A nanobody against a DUF2188 domain-containing protein from Cupriavidus

The nanobody covers a patch of strands and adjoining loops on this Cupriavidus protein, where hydrophobic side chains lie beside tyrosines, histidines, an aspartate and an arginine. Every structure and outcome here is a computational prediction, and none comes from an assay.

Target sequence: MGSNLHVVPYGNGWDVIHEGARYAESHHATQQAAISAATALARRKKVDLLVHAPDGSVRTFGCNVGPDLSAIAG

Starting binder: QVQLVESGGGLVQAGGSLRLSCTASGYISSETTLAWYRQAPGKERELVAAISYIGMINYADSVKGRFTISRDNTKNTVSLQMDSLKPEDTAVYYCNAFRRGLGGEPGDDFWGQGTQVTVSS

The two are predicted to dock like this:
């Protein structure tokens, strides 16, 4: 059983990180790139993905249902 | 340059409680992970509790349910409430502030000087 994944702002970009991890799995220049990487990883690890918006809101996506990038990126 | 100052250590009987505090002397960004580590004689330093930069809290298995980490951003302080203390909790406790650097920027890895916690039977 793996820990859920987060896409979260870090510096001028975005981290992909497991809950409880000290270090990110990866870091990306854009939210879309981070979401793409995190969606693939979440499906492989069979964990949920939590996507943090710049306004601080958080949306959760199950491992079989990726985020709709048009609804997130605008 | 940020300095971390720990307080609250001391001698306590088993079953007792102590509260450790760590105050930073400068700006600590929201990208910083704050943690408490401990080192007992003859052992390696180990993580006790952390508040990650995404706000998630982790505890070592040996302290879950007994210790509580908290952060007060208005006072630049991280605290560790230690309840139901056991002799095996005896150690020097260190505050740590870590921020990963990006794009050639050095990060931050600040350590306090440590505070002794001694739990007697």
């Amino acid at each position: 059983m793996g820990s859920n994944l987060h896409v979260v702002p870090y510096g001028n970009g975005w981290d992909v990180i497991h809950e409880g991890a000290r270090y990110a799995e990866s870091h990306h220049a854009t939210q879309q790139a981070a979401i793409s990487a995190a969606t693939a990883l979440a499906r492989r690890k069979k964990v949920d993905l939590l996507v943090h918006a710049p306004d601080g809101s958080v949306r959760t996506f199950g491992c079989n249902v990726g985020p709709d990038l048009s609804a997130i990126a605008g | 340059q940020v300095q971390l100052v720990e307080s609250g250590g001391g001698l306590v009987q088993a079953g007792g409680s102590l509260r450790l505090s760590c105050t930073a002397s400068g700006y600590i960004s929201s990208e910083t992970t704050l943690a408490w580590y401990r080192q007992a004689p003859g052992k390696e330093r180990e993580l006790v509790a952390a508040i990650s930069y995404i706000g998630m809290i982790n505890y070592a298995d040996s302290v879950k349910g007994r210790f509580t980490i908290s952060r007060d951003n208005t006072k630049n302080t991280v605290s560790l409430q230690m309840d139901s203390l056991k002799p095996e909790d005896t150690a020097v406790y260190y505050c740590n502030a870590f921020r990963r650097g990006l794009g050639g920027e050095p990060g931050d890895d600040f350590w306090g000087q440590g505070t002794q916690v001694t739990v007697s039977s």

Numbering runs sequentially along each chain, without an antibody scheme. Each variant swaps binder residues in the baseline, the best design so far, and is compared with it. Swaps carry forward only when a variant becomes the baseline.

The first variant changes S to G at position 52 and I to Q at position 54, in CDR2. S52 has no stable contact, while I54 rests against target H6, V8 and I17. The predicted verdict on binding: worsened. No reliable pose emerges, perhaps because glutamine suits the hydrophobic patch poorly or glycine loosens the loop.

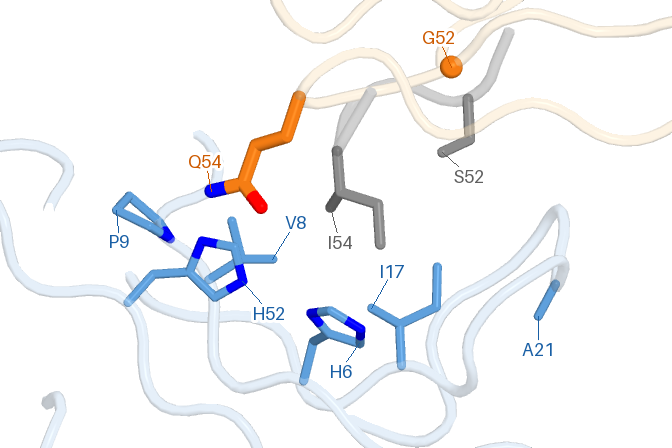
Swaps to G52 and Q54, overlaid on the earlier pose near target H6, V8 and I17, with old side chains gray, new ones orange and target residues blue. These views use one predicted model apiece and draw its polar contacts as dashes; the text goes by what most predictions agree on, which may be fewer bonds.

Next is Y to F at position 53, where the tyrosine touches target V8, Y10 and I17 and hydrogen-bonds to D15. The target is predicted to be bound about as well as by the baseline, which stays. F53 keeps only V8 and Y10, but binder I54 reaches target H52 and binder N96 hydrogen-bonds to target R22, possibly compensating.

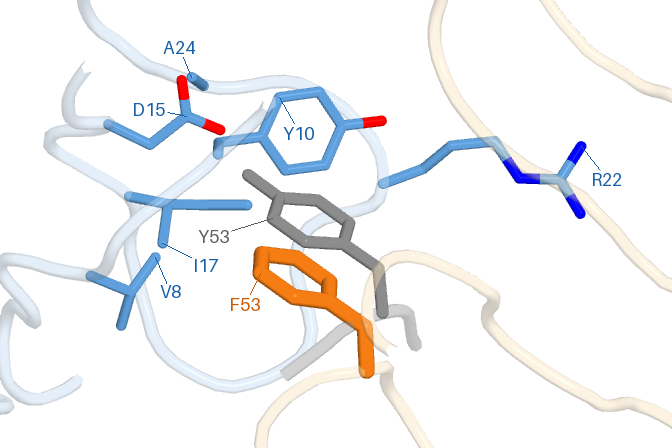
Y to F at position 53, with target V8, Y10 and D15.

In CDR3, N to E at position 96 replaces a residue that only grazes target R22. The modelled binder holds on more tightly, and this variant becomes the baseline. E96 forms a salt bridge with R22, so pairing opposite charges is the likely reason.

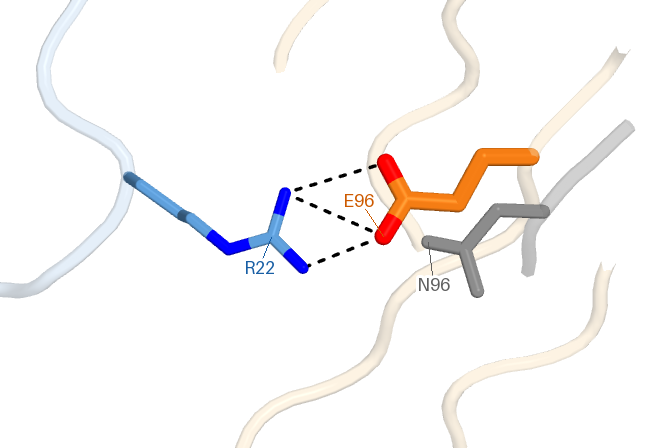
N to E at position 96, with target R22.

Now take S to Y at position 30, in CDR1, with I to M at position 54. S30 has no regular partner, and I54 touches target H6 and V8. Predicted affinity is lower. The binder cannot be placed reliably, so contacts cannot show which swap matters.

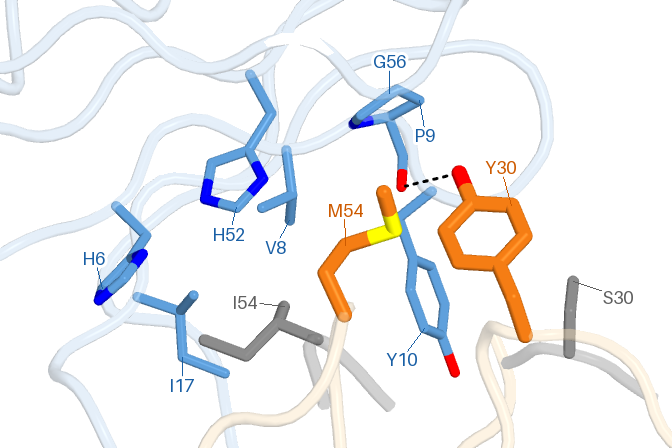
Swaps to Y30 and M54, with target H6, V8 and Y10.

Another variant pairs E to D at position 96 with F to Y at position 98. E96 bridges to target R22, and F98 lies against R22 and Y23. With these swaps, recognition is expected to deteriorate. The pose is uncertain; the shorter acid or the added hydroxyl may fit less well around R22.

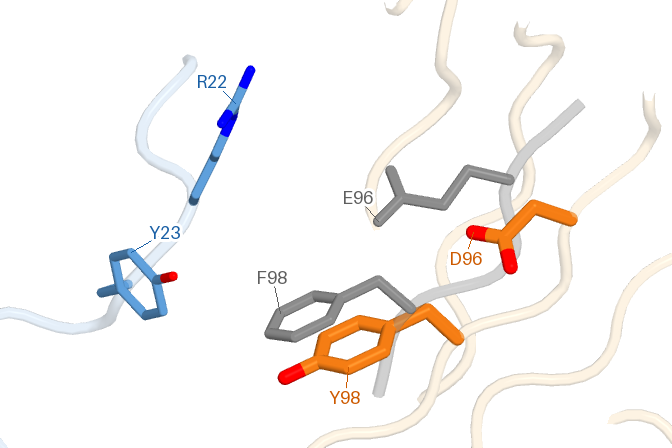
Swaps to D96 and Y98, with target R22 and Y23.

Consider F to L at position 98 with L to F at position 102. F98 covers target R22 and Y23, while L102, also in CDR3, meets target Y10 and H27. The computed hold is far weaker, with no dependable pose. Leucine may lack the flat surface useful at 98, or phenylalanine may crowd the site at 102.

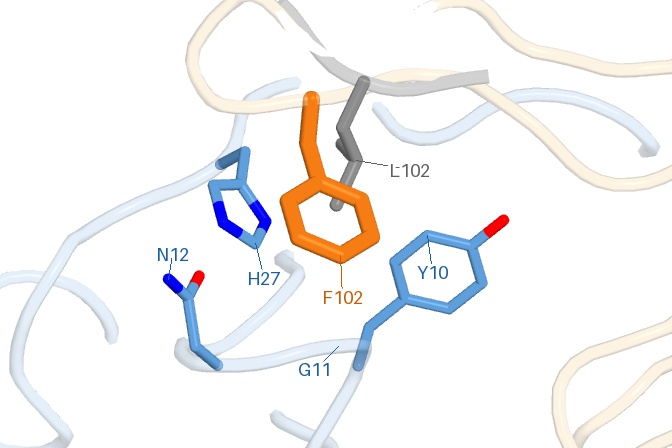
L to F at position 102, with target Y10 and H27.

Back in CDR2 come Y to H at position 53 and I to V at position 54. Y53 contacts target V8, Y10, D15 and I17, and I54 contacts H6 and V8. Binding is predicted to improve, and both swaps enter the baseline. H53 hydrogen-bonds to the target's P9 backbone and leans on Y10, while V54 meets V8, P9 and H52. The smaller pair may sit better against this strand, though neither swap can be credited alone.

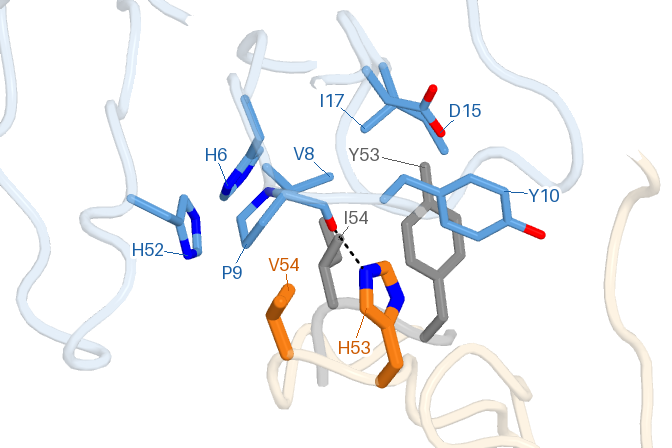
Swaps to H53 and V54, with target V8, P9, Y10 and H52.

E to G at position 31 is combined with E to D at position 96. E31, in CDR1, touches target Y10 and G11 and hydrogen-bonds to the G11 backbone; E96 pairs with R22. The target is predicted to be bound less well. D96 keeps the salt bridge, whereas G31 merely brushes Y10, so the lost CDR1 contacts are a plausible cause.

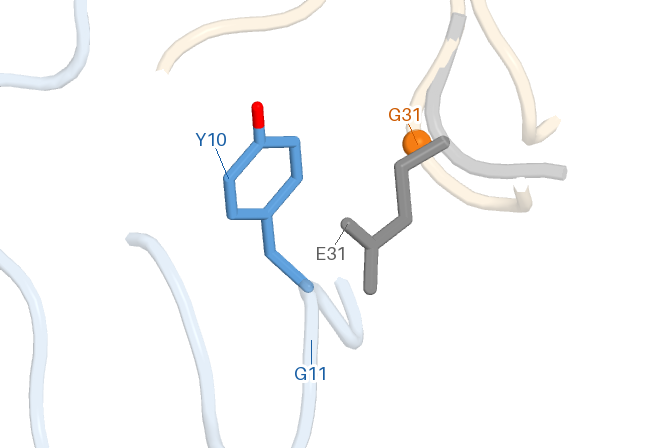
E to G at position 31, with target Y10 and G11.

Next come E to M at position 31 and N to Y at position 58. E31 engages target Y10 and G11, and N58, in CDR2, sits against G20. The modelled binder holds on far more loosely. The pose shifts: Y58 touches target E19 and G20, M31 finds no lasting partner, and binder L102 leaves target H27. The lost hydrogen bond or the bulky tyrosine could be responsible.

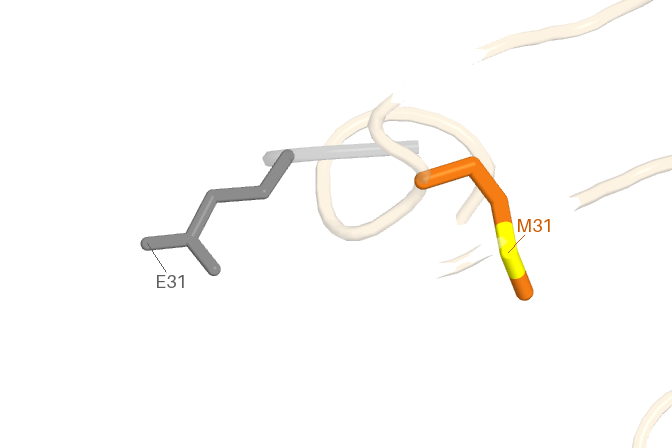
E to M at position 31, with the old binder overlaid on the new pose and no target residue near enough to draw.

V to I at position 54 accompanies L to G at position 102. V54 touches target V8, P9 and H52, and L102 touches Y10 and H27. Computed affinity is much lower, and no pose is trustworthy. Glycine removes a hydrophobic side chain and may slacken CDR3, although isoleucine could also contribute.

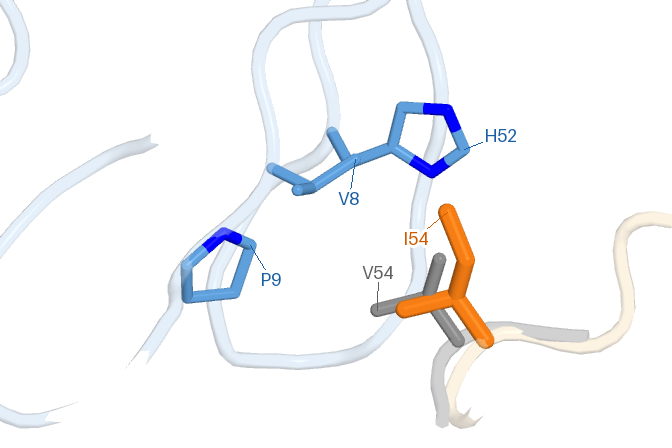
V to I at position 54, with target V8, P9 and H52.

Within CDR3, R to D at position 99 joins L to V at position 102. R99 skims target Y10, and L102 meets Y10 and H27. Recognition is expected to deteriorate sharply. Yet V102 keeps both partners, and D99 and the backbone of binder G101 gain hydrogen bonds to Y10. The contacts do not explain this result.

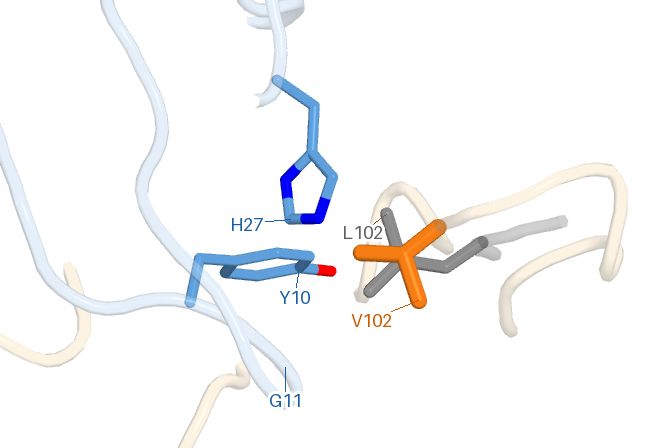
L to V at position 102, with target Y10 and H27.

L to I at position 102 alone reshapes the side chain lying against target Y10 and H27. The predicted hold is essentially unchanged, and the baseline keeps leucine. Isoleucine reaches the same residues, probably because it matches leucine in size and hydrophobicity.

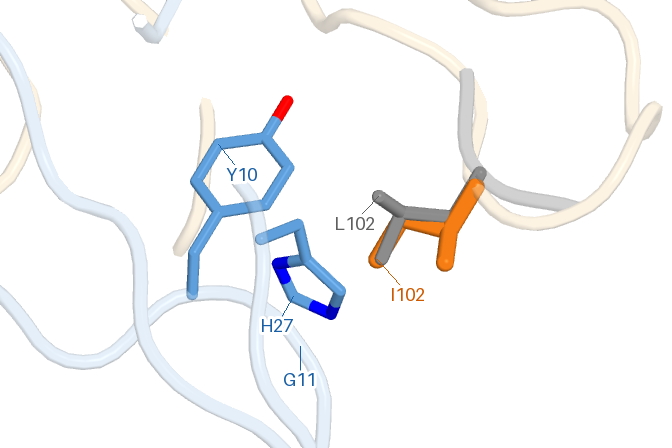
L to I at position 102, with target Y10 and H27.

Now take T to S at position 32 with F to W at position 98. T32, in CDR1, makes no consistent contact, and F98 rests on target R22 and Y23. The predicted verdict: improved, so both swaps join the baseline. S32 also lacks a partner, while W98 keeps R22 and Y23. Its broader ring may stack better on them, but the swap is not tested alone.

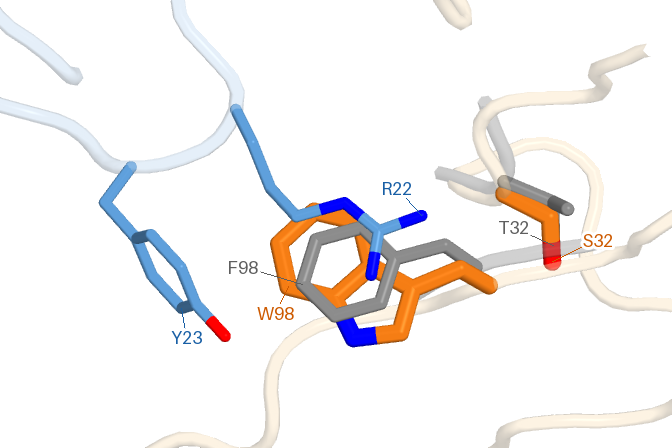
Swaps to S32 and W98, with target R22 and Y23.

R to F at position 100 replaces a CDR3 residue that lies along target Y10, hydrogen-bonds to it through the binder backbone and forms a salt bridge with D15. The target is predicted to be bound far worse. No convincing pose is found, plausibly because phenylalanine cannot pair with the aspartate's charge.

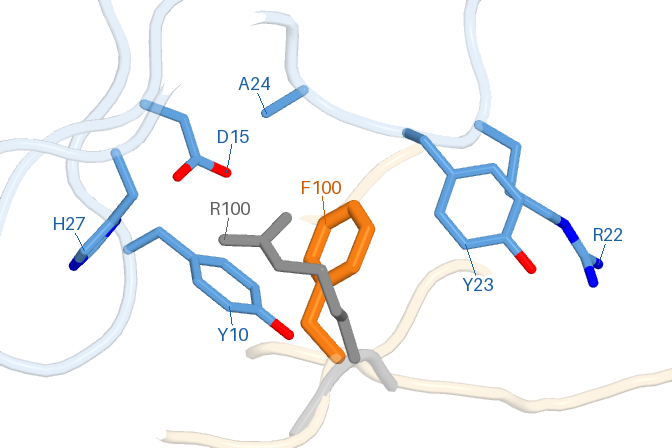
R to F at position 100, overlaid on the earlier pose, with target Y10, D15 and Y23.

H to L at position 53 changes the residue that bonds to the target's P9 backbone and touches Y10. The modelled binder holds on much more loosely. L53 scarcely reaches P9, although binder framework residue Y37 gains a hydrogen bond to target R22. Since tyrosine, phenylalanine and histidine all contact Y10, losing the ring may matter alongside losing the bond.

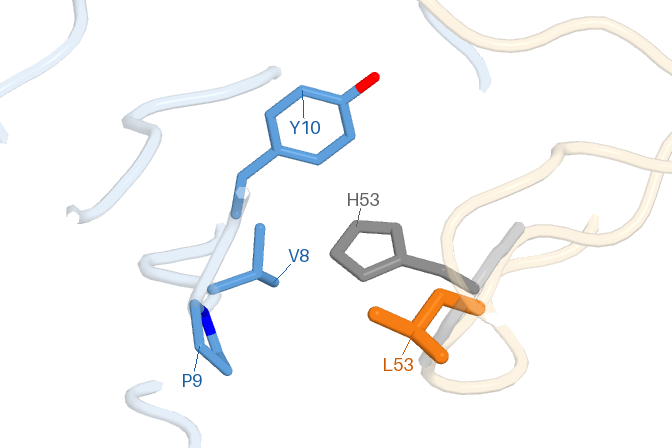
H to L at position 53, with target V8, P9 and Y10.

R to M at position 100 puts a flexible, neutral chain where arginine engages target Y10 and D15. Predicted affinity is much lower. M100 keeps the backbone hydrogen bond to Y10 but lies against Y23, the salt bridge is gone, and binder H53 loses Y10. Together with the phenylalanine variant, this suggests the positive charge matters.

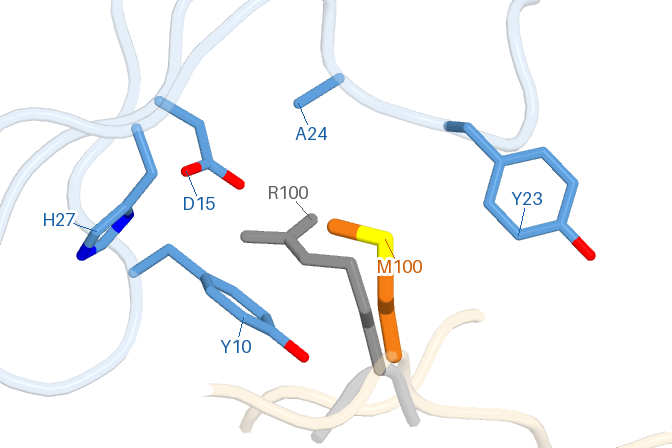
R to M at position 100, with target Y10, D15 and Y23.

R to F at position 99 is paired with L to I at position 102. R99 grazes target Y10, and L102 touches Y10 and H27. Recognition is expected to deteriorate. F99 hardly meets Y10, while I102 keeps Y10 and trades H27 for G11. Isoleucine alone is tolerated in an earlier baseline, making position 99 the likelier cause.

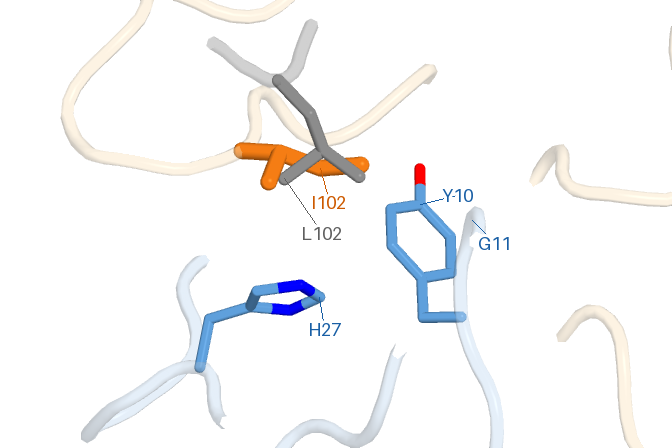
L to I at position 102, with target Y10, G11 and H27.

The best design overall carries S32, H53, V54, E96 and W98. It is predicted to bind far better than the starting nanobody, with moderate confidence in the modelled interface.

Final binder: QVQLVESGGGLVQAGGSLRLSCTASGYISSESTLAWYRQAPGKERELVAAISHVGMINYADSVKGRFTISRDNTKNTVSLQMDSLKPEDTAVYYCEAWRRGLGGEPGDDFWGQGTQVTVSS

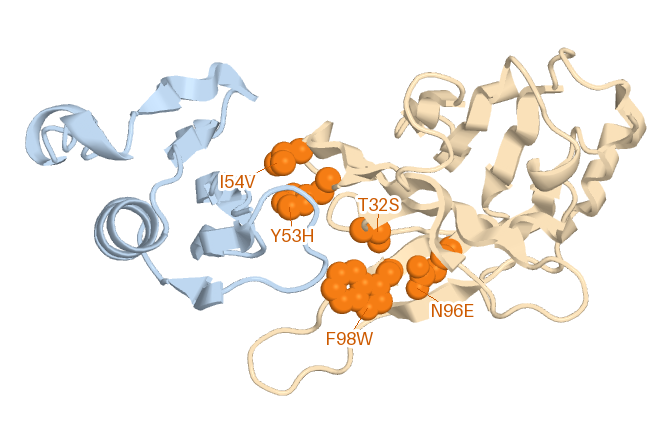
The whole final complex, target pale blue and binder pale orange, with side chains that differ from the start as orange spheres.

The predictions favor a binder that answers two target charges, with R100 opposite D15 and E96 opposite R22. They also favor an aromatic ring at position 98, tryptophan in the best design, over target R22 and Y23, and leucine or possibly isoleucine at 102 against target Y10 and H27. In CDR2 the preferred pair is H53 and V54, bonding to the target backbone at P9 and covering V8, while E31 in CDR1 reaches the backbone at G11.

The clearest things to avoid are a neutral hydrophobic residue at position 100 and leucine at 53. Replacing binder E31 or R99, or putting glycine, valine or phenylalanine at 102, also accompanies weaker predicted binding, though always alongside another swap.